Side-chain replacements in a minibinder against a Paenibacillus shikimate dehydrogenase family protein

The starting design was a 94-residue minibinder that set its first helix and several strands against a shikimate dehydrogenase family protein from Paenibacillus. All structures and binding effects here were model predictions and may differ from what experiments would show.

Target sequence: MTSWQIDSQTRLFGVMGNPVFHSKSPVMMNRAFRETGFNGIYTAFHVQPDDLGKAIAGLRAVQVGGLNVTIPHKVEVIRYLDDVDESATMIGAVNTIINENGKLTGYNTDGIGYVRALKEETGFDPSGKTILLLGAGALRVALPTLWLNLGLPVFA

Starting binder sequence: MSRAEQIERLERLARGLARDFRGSDDDLVIEVLDPDSDDDDHVRIRARLLDGSLRIFIEWRRIGDLERYIINVIERDGGRIRTYSAEMFIPADR

Backbone model:
């Protein structure tokens, strides 16, 4: 079989946001697809708030493989999903959507990534501490959950 | 797929990301987290460039019929730190 190629069986993935011009998710995920041999592509979907429902309906119709969601859609997107995992219910926001045979389920994993990055870069361990994060981007919505769970192991 | 084969995939991913973000993987050190684990459905690795300019964390987990990838990249340039996160669930039918 040849090197990585897009064909009629290529699964579509992406990040939805407004704006998303600076997202590194496509670079990171397309590298992952290439290195794992998964026949997928990942891009950015620039979706206005008023078009969110249309975007989800269209992506469902073309059998999108999955989506990541960023500002400003993390909360409102929940209205268009079939189910929401406890991770996202606790936070009230979704950053990940999985399509399983037409069923869209929302998840939120924002808090895990930020806490790991903080520990790795600074040596700071937030377990058992109260943390105020300002301007942290994707973690602003996750703060209440991280704060309530400080003192528990962070999966890493 | 064996745990060893999955580790090799994540190592290639880390090297590719180092090239994408910093142009080279020559000085990339890769460490498998939980090296003694017998859980074939869960692999975590950590990578860093020796000059401290880049750190990468990758977690792969099989969850039923899905595979979850979580990728964190931390860039350090002088005193500035930038973090990037990406994650996705994909079918485990491969």
């Amino acid at each position: 079989m040849t090197s990585w190629q897009i064909d009629s069986q290529t699964r579509l993935f992406g990040v939805m946001g407004n704006p998303v011009f600076h997202s590194k998710s496509p670079v990171m995920m397309n590298r992952a697809f290439r290195e794992t041999g998964f026949n997928g592509i990942y891009t950015a979907f620039h979706v206005q708030p008023d078009d969110l429902g249309k975007a989800i309906a269209g992506l469902r119709a073309v059998q999108v493989g999955g989506l990541n969601v960023t500002i400003p859609h993390k909360v409102e997107v929940i209205r268009y999903l079939d189910d929401v995992d406890e991770s996202a219910t606790m936070i009230g926001a979704v950053n990940t959507i999985i399509n399983e045979n037409g069923k869209l389920t929302g998840y939120n994993t924002d808090g895990i990534g930020y806490v790991r990055a903080l520990k790795e870069e600074t040596g700071f361990d937030p377990s058992g501490k109260t943390i105020l994060l300002l301007g942290a981007g994707a973690l602003r919505v996750a703060l209440p959950t991280l704060w309530l769970n400080l003192g528990l192991p962070v999966f890493a | 797929m064996s745990r060893a084969e999955q580790i090799e995939r994540l190592e290639r991913l880390a090297r590719g990301l180092a090239r994408d973000f910093r142009g080279s993987d020559d000085d990339l050190v890769i460490e498998v987290l939980d090296p003694d684990s017998d859980d074939d459905d869960h692999v975590r690795i950590r990578a860093r460039l020796l000059d401290g300019s880049l750190r990468i964390f990758i977690e792969w987990r099989r969850i039923g019929d899905l595979e979850r990838y979580i990728i964190n990249v931390i860039e350090r340039d002088g005193g500035r730190i930038r973090t990037y996160s990406a994650e996705m669930f994909i079918p485990a039918d491969r």

The binder's first helix ran along the target helix spanning Lys24 to Thr36. Its fifth strand made a backbone hydrogen bond to target Asn68 and placed side chains among target Phe13, Met29, Phe38 and Ile98. Its other strands reached the target's helical stretch around Arg116, Glu120 and Glu121.

With isoleucine in place of Arg12 and methionine in place of Leu66, predicted binding weakened. Arg12, in the binder's first helix, had formed a salt bridge with target Glu35 and a hydrogen bond to its backbone, whereas isoleucine could only rest against it. In the fourth strand, Met66 did not maintain leucine's contacts with target Ile98 and Glu100. A salt bridge appeared between binder Glu75 and target Lys24, but either replacement could have caused the net loss, and neither was kept.

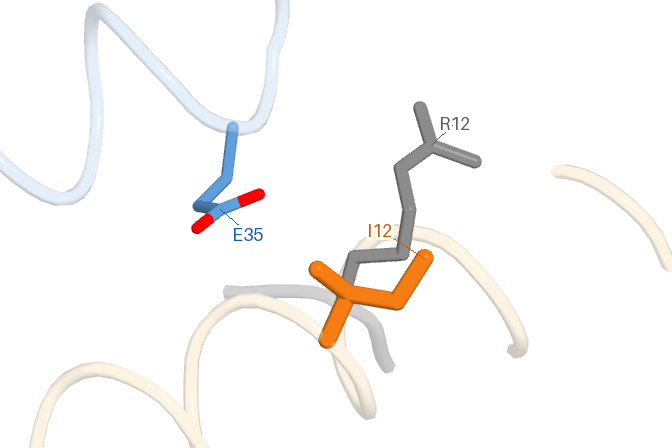
Isoleucine in place of binder Arg12 beside target Glu35, with the old side chain gray, the new one orange and target residues blue. Only one of the repeated predictions is pictured each time, with dashes for its possible hydrogen bonds; the discussion ignores those that don't recur across predictions.

The variant with leucine in place of Arg46 and lysine in place of Glu87 likely bound on par with the best design so far. Leu46, in the second strand, gave up a salt bridge to target Glu120. In the fifth strand, Glu87 had hydrogen-bonded to target Asn68, Asn95 and Thr109, but the binder shifted and Lys87 lay against target Ile131 instead. New nonpolar contacts with target Leu139 and Leu146 may have offset the losses. The starting design was retained.

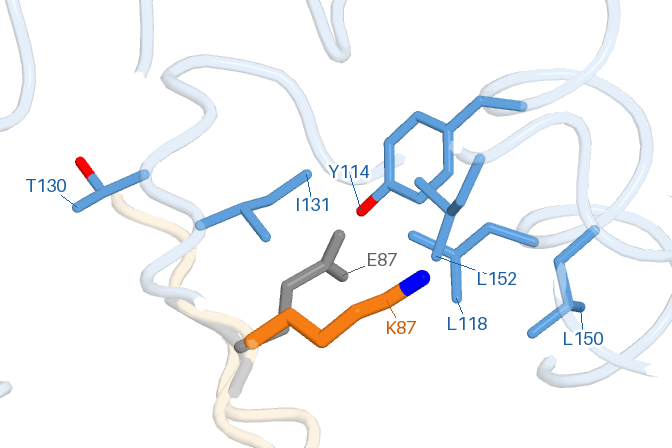
Lysine in place of binder Glu87, with the old binder laid onto the new pose and target Tyr114, Leu118, Thr130, Ile131, Leu150 and Leu152 drawn.

Carrying serine in place of Asp20 and aspartate in place of Arg94, the binder was predicted to bind less well. Asp20, in the first helix, had touched target Val27 and formed a salt bridge with target Arg31. Serine made only a hydrogen bond to Arg31, and the binder moved. Position 94, in a loop, had no stable contact before or after, so the lost charge pair was the likelier cause, although the two replacements were not separated.

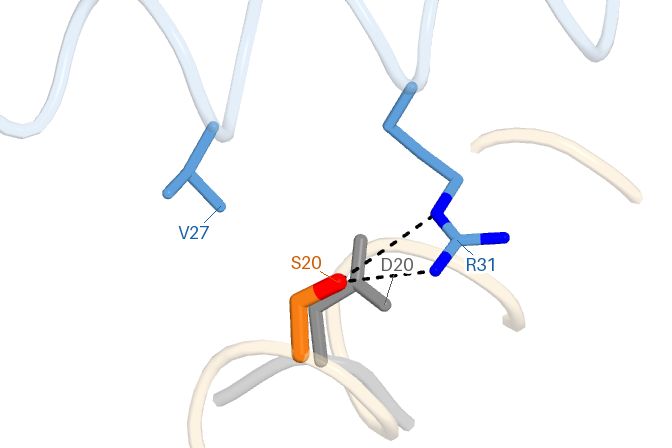
Serine in place of binder Asp20, with target Val27 and Arg31.

For the variant with histidine in place of Leu66, binding probably stayed about the same. Histidine remained against target Glu100 but left Ile98, and binder Arg9 lost its hydrogen bond to the backbone of target Thr36. Neither contact therefore appeared essential. With no gain, the replacement was not adopted.

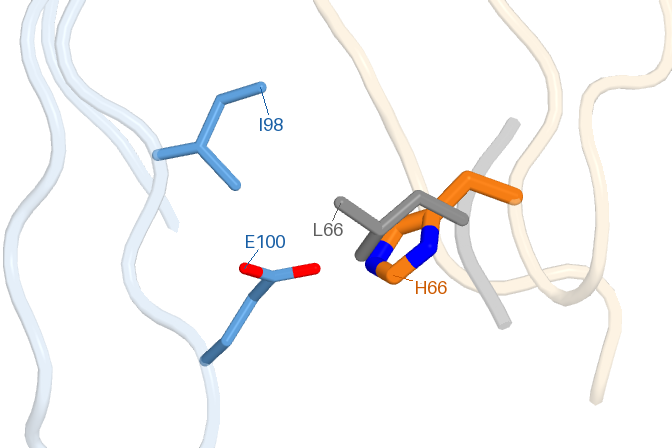
Histidine in place of binder Leu66, with target Ile98 and Glu100.

With serine in place of Arg9, predicted binding improved. Arg9, in the first helix, had lain against target Thr36 and hydrogen-bonded to its backbone, while the small serine only grazed Glu35 and Thr36. The contacts did not explain the gain, though holding a long, flexible side chain in place may have cost more than it returned. This variant became the best design so far.

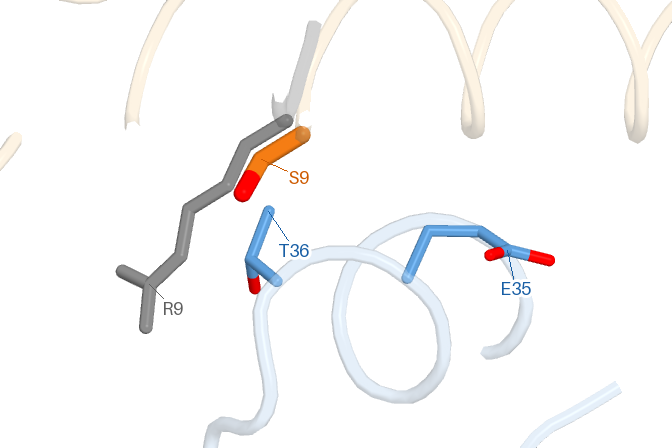
Serine in place of binder Arg9, with target Glu35 and Thr36.

The variant with leucine in place of Phe57 and serine in place of Leu66 likely bound far more loosely than the best design so far. Phe57, in the third strand, had rested on target Arg116, and Leu66 on target Ile98 and Glu100. Neither smaller side chain held a contact. The binder shifted, bringing its Met88 against target Ala32 and Phe33 but separating its Arg12 from target Glu35. Removing bulk at both sites may have unseated it, and the pair was discarded.

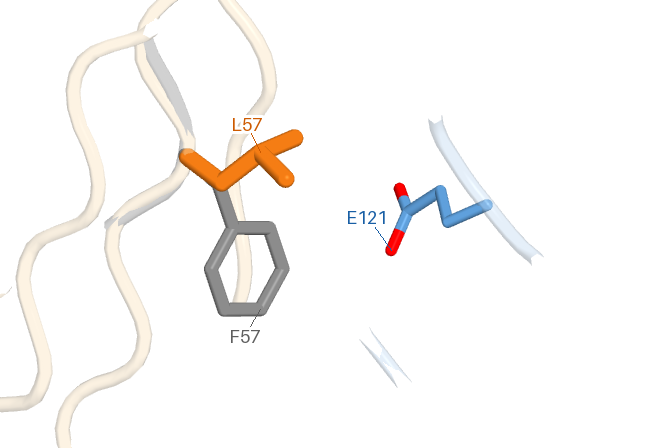
Leucine in place of binder Phe57, with the old binder laid onto the new pose and target Glu121 drawn.

Carrying tyrosine in place of Phe89, the binder had weaker predicted binding. Both rings lay against target Thr96 and Ile98 from the fifth strand, but the neighboring binder Ile90 lost contact with target Phe13. The added hydroxyl gained no hydrogen bond to the target and may have nudged the strand out of its close fit. Phenylalanine was retained.

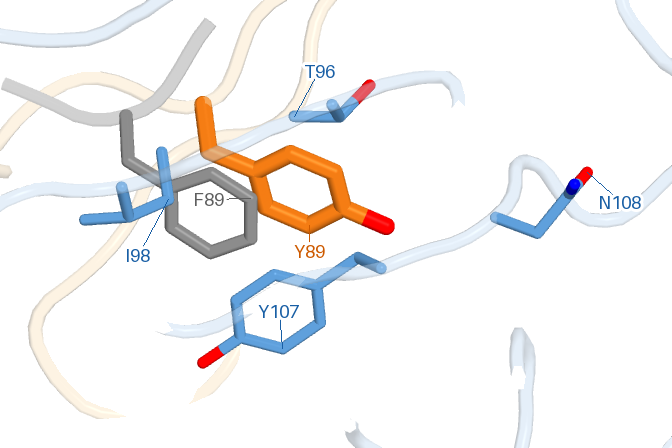
Tyrosine in place of binder Phe89, with target Thr96, Ile98, Tyr107 and Asn108.

For the variant with histidine in place of Arg12, binding probably deteriorated. Shorter and mostly uncharged, histidine scarcely reached target Glu35, losing both the salt bridge and the backbone hydrogen bond. Binder Phe57 also left target Arg116. Together with the earlier isoleucine variant, this single replacement suggested that position 12 needed arginine's reach and positive charge.

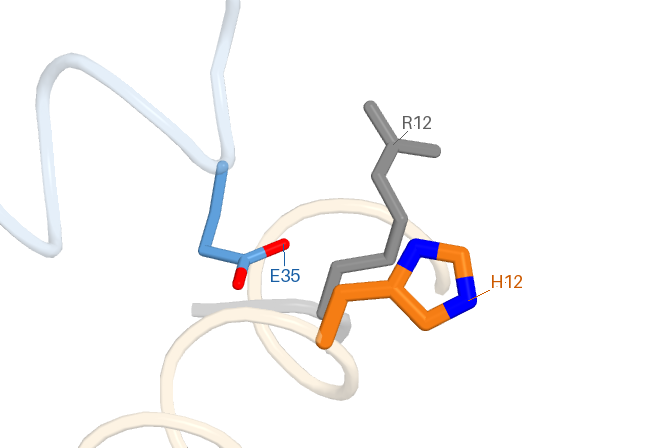
Histidine in place of binder Arg12, with target Glu35.

With isoleucine in place of Leu13 and proline in place of Thr83, predicted binding strengthened. In the first helix, Ile13 kept leucine's contacts with target Ala32 and Glu35 but not with Arg31. In the fifth strand, Thr83 had only brushed target Ala117, whereas proline settled against target Tyr114. Proline rings often pack well on aromatic side chains, which may have helped, but neither replacement was tested alone. Both were carried forward, although binder Phe57 lost its contact with target Arg116.

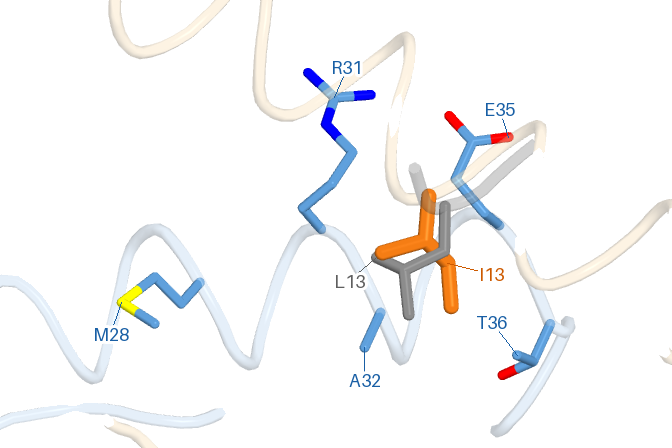
Isoleucine in place of binder Leu13, with target Met28, Arg31, Ala32, Glu35 and Thr36.

The variant with isoleucine in place of Pro83 and tyrosine in place of Pro91 likely bound much less tightly than the best design so far. Ile83 left target Tyr114 and made only a glancing contact with Ala117, while Tyr91 lost the proline's hold on target Phe38. The binder shifted, its Ala86 leaving target Ser25 and its Met88 trading target Phe13 and Gly66 for Phe33. One or both prolines may have helped position the fifth strand, and both stayed.

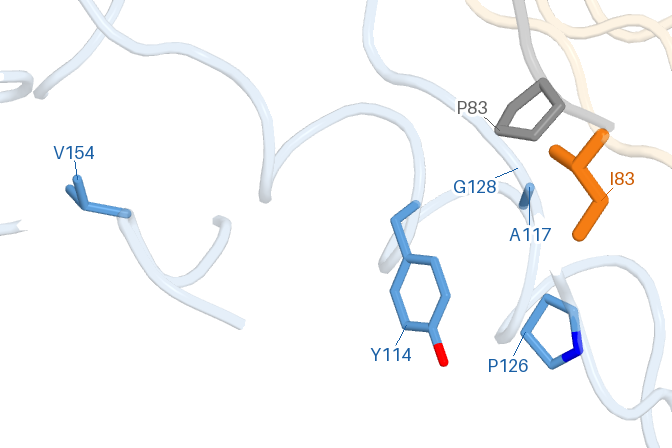
Isoleucine in place of binder Pro83, with target Tyr114, Ala117, Pro126, Gly128 and Val154.

Carrying proline in place of Asp20 and phenylalanine in place of Leu66, the binder was greatly impaired in predicted binding. Phe66 kept the contact with target Ile98 and also reached Glu100. Pro20, however, lost target Val27 and Arg31, and the adjacent binder Phe21 came away from target Lys24 and Met28. A salt bridge from binder Arg55 to target Glu121 also disappeared. Proline lacks the amide hydrogen used in helical bonding, so distortion of the first helix was a plausible but unproven cause.

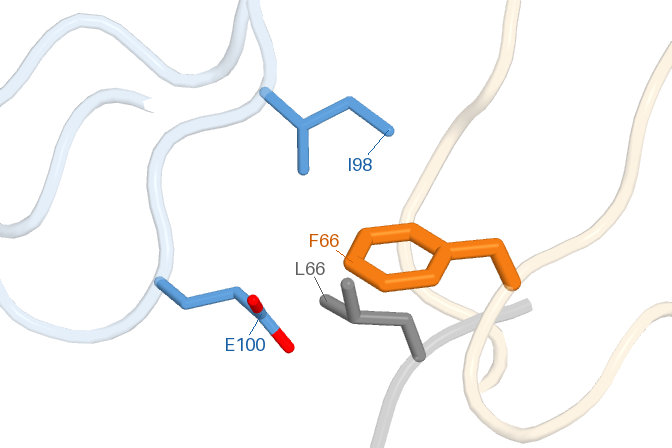
Phenylalanine in place of binder Leu66, with target Ile98 and Glu100.

For the variant with arginine in place of Met88, binding probably declined. Methionine had extended from the fifth strand into a largely nonpolar pocket formed by target Phe13, Met29, Gly66 and Leu67. Arginine occupied much the same site, reached Phe33 and hydrogen-bonded to the backbones of target Leu67 and Ile97. Binder Phe57 and Arg94 gained contacts too. The cost of burying a charge without an acidic partner may have outweighed these additions, and methionine was retained.

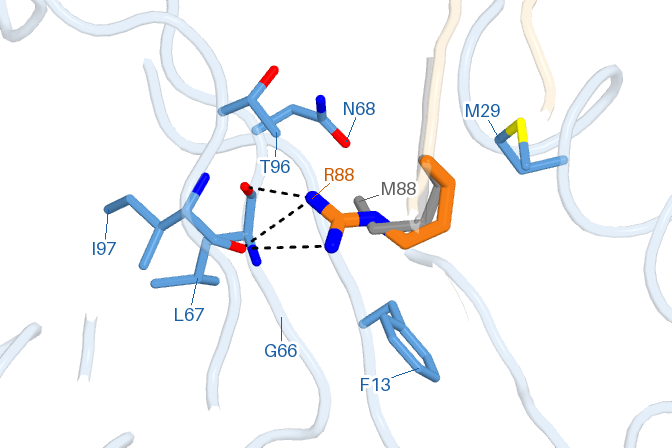
Arginine in place of binder Met88, with target Phe13, Met29, Gly66, Leu67, Asn68, Thr96 and Ile97.

With threonine in place of Asp20, predicted binding fell. Threonine still touched target Val27 but could not form the salt bridge with Arg31, and renewed contact between binder Phe57 and target Arg116 did not compensate. This single replacement agreed with the serine and proline variants in pointing to a need for negative charge at position 20.

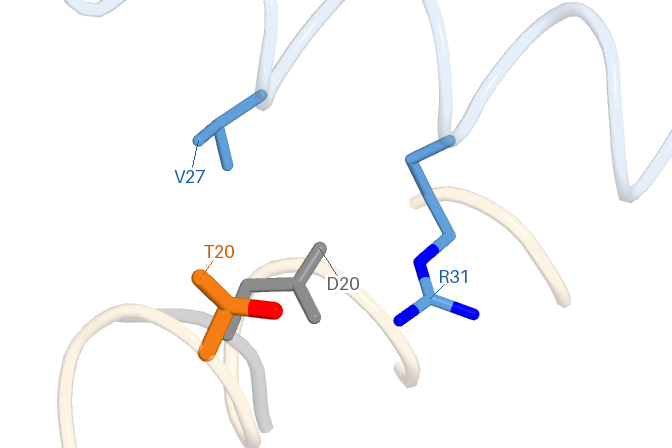
Threonine in place of binder Asp20, with target Val27 and Arg31.

The variant with aspartate in place of Arg19 and leucine in place of Met88 likely bound far more weakly than the best design so far. Asp19, in the first helix, removed a positive charge near target Arg31 but made no lasting contact. Leu88 touched target Met29 and Phe33 while losing Phe13, Gly66 and Leu67, and binder Ala86 and Ile90 also lost contacts. The shorter, branched leucine may have fitted the pocket poorly, although a contribution from Asp19 could not be excluded.

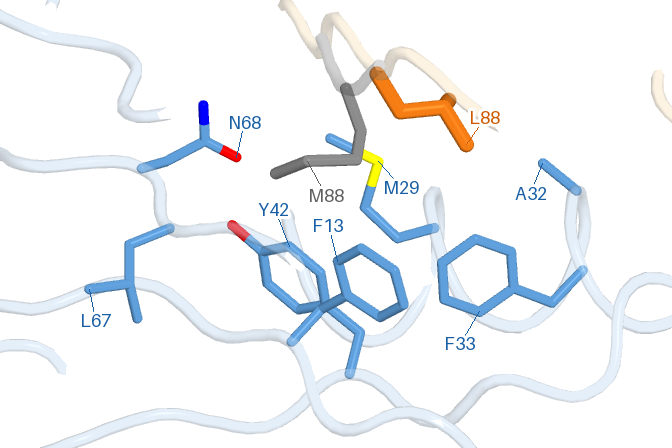
Leucine in place of binder Met88, with target Phe13, Met29, Ala32, Phe33, Tyr42, Leu67 and Asn68.

Carrying valine in place of both Ala86 and Glu87, the binder improved in predicted binding. Val86 presented more nonpolar surface to the same target residues, Ser25, Met28 and Met29. Val87 lost the hydrogen bond to target Thr109 but still lay against it and kept the backbone hydrogen bond to target Asn68. Binder Phe57 returned to target Arg116. Valine favors strand geometry, so the pair may have steadied the fifth strand as well as filling space. Their separate effects were unknown, and both entered the best design so far.

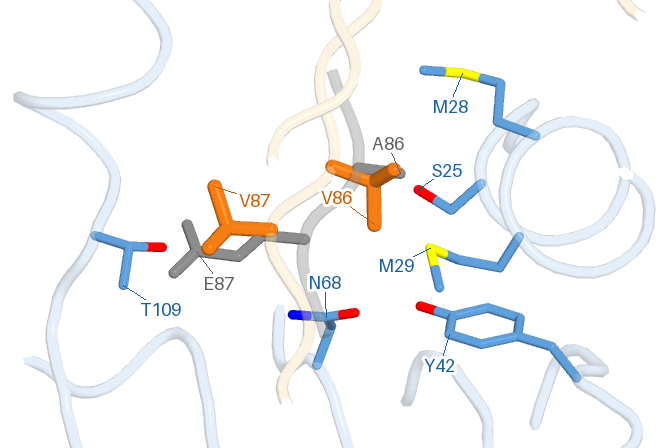
Valines in place of binder Ala86 and Glu87, with target Ser25, Met28, Met29, Tyr42, Asn68 and Thr109.

For the variant with glutamate in place of Arg44 and tyrosine in place of Arg76, binding probably persisted about unchanged. In the second strand, Glu44 turned a like-charge encounter with target Arg116 into a salt bridge, but binder Glu59 lost its own bridge to that residue. In the fourth strand, Tyr76 exchanged a salt bridge with target Glu121 for a hydrogen bond and packing. These trades may have cancelled, and neither replacement was adopted.

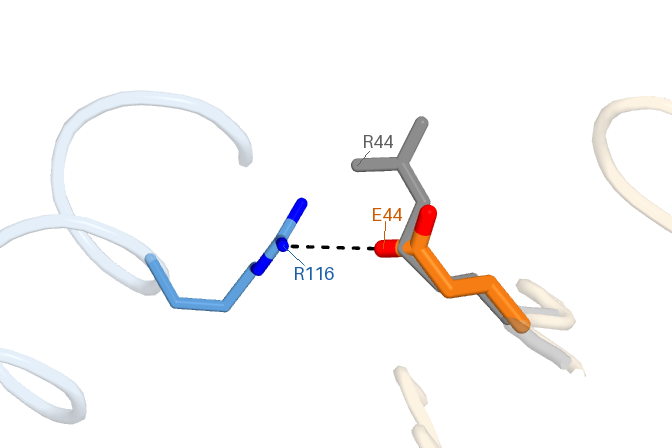
Glutamate in place of binder Arg44, with target Arg116.

The best design overall differed from the start by Ser9, Ile13, Pro83, Val86 and Val87. It was predicted to bind far better, with a confidently modelled interface.

Final binder sequence: MSRAEQIESLERIARGLARDFRGSDDDLVIEVLDPDSDDDDHVRIRARLLDGSLRIFIEWRRIGDLERYIINVIERDGGRIRPYSVVMFIPADR

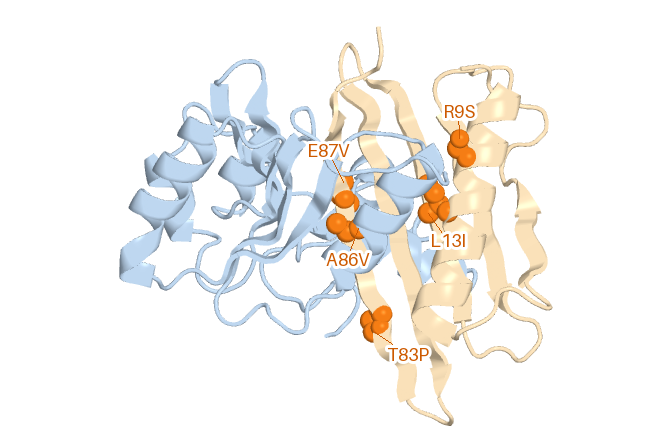
The final complex, with the target pale blue, the binder pale orange and the side chains that differ from the start as orange spheres.

The predictions favored a binder with a largely nonpolar fifth strand, backbone-bonded to target Asn68. That meant valines at 86 and 87, a flexible, uncharged methionine at 88 for the pocket by target Phe13 and Met29, phenylalanine at 89 against target Thr96 and Ile98, and Ile90 and Pro91 against target Phe38. Pro83 and Ile13 were favored as a pair. In the first helix, the predictions favored serine over arginine at 9, arginine at 12 opposite target Glu35 and aspartate at 20 opposite target Arg31, with Leu17 and Phe21 covering target Met28. Charge pairing near target Arg116 and Glu121 appeared more adaptable. The predictions argued against neutralizing position 12 or 20, burying a charge at 88 or adding a hydroxyl at 89 and, on evidence from paired replacements only, against proline at 20, leucine at 88, shrinking both 57 and 66, or removing both strand prolines.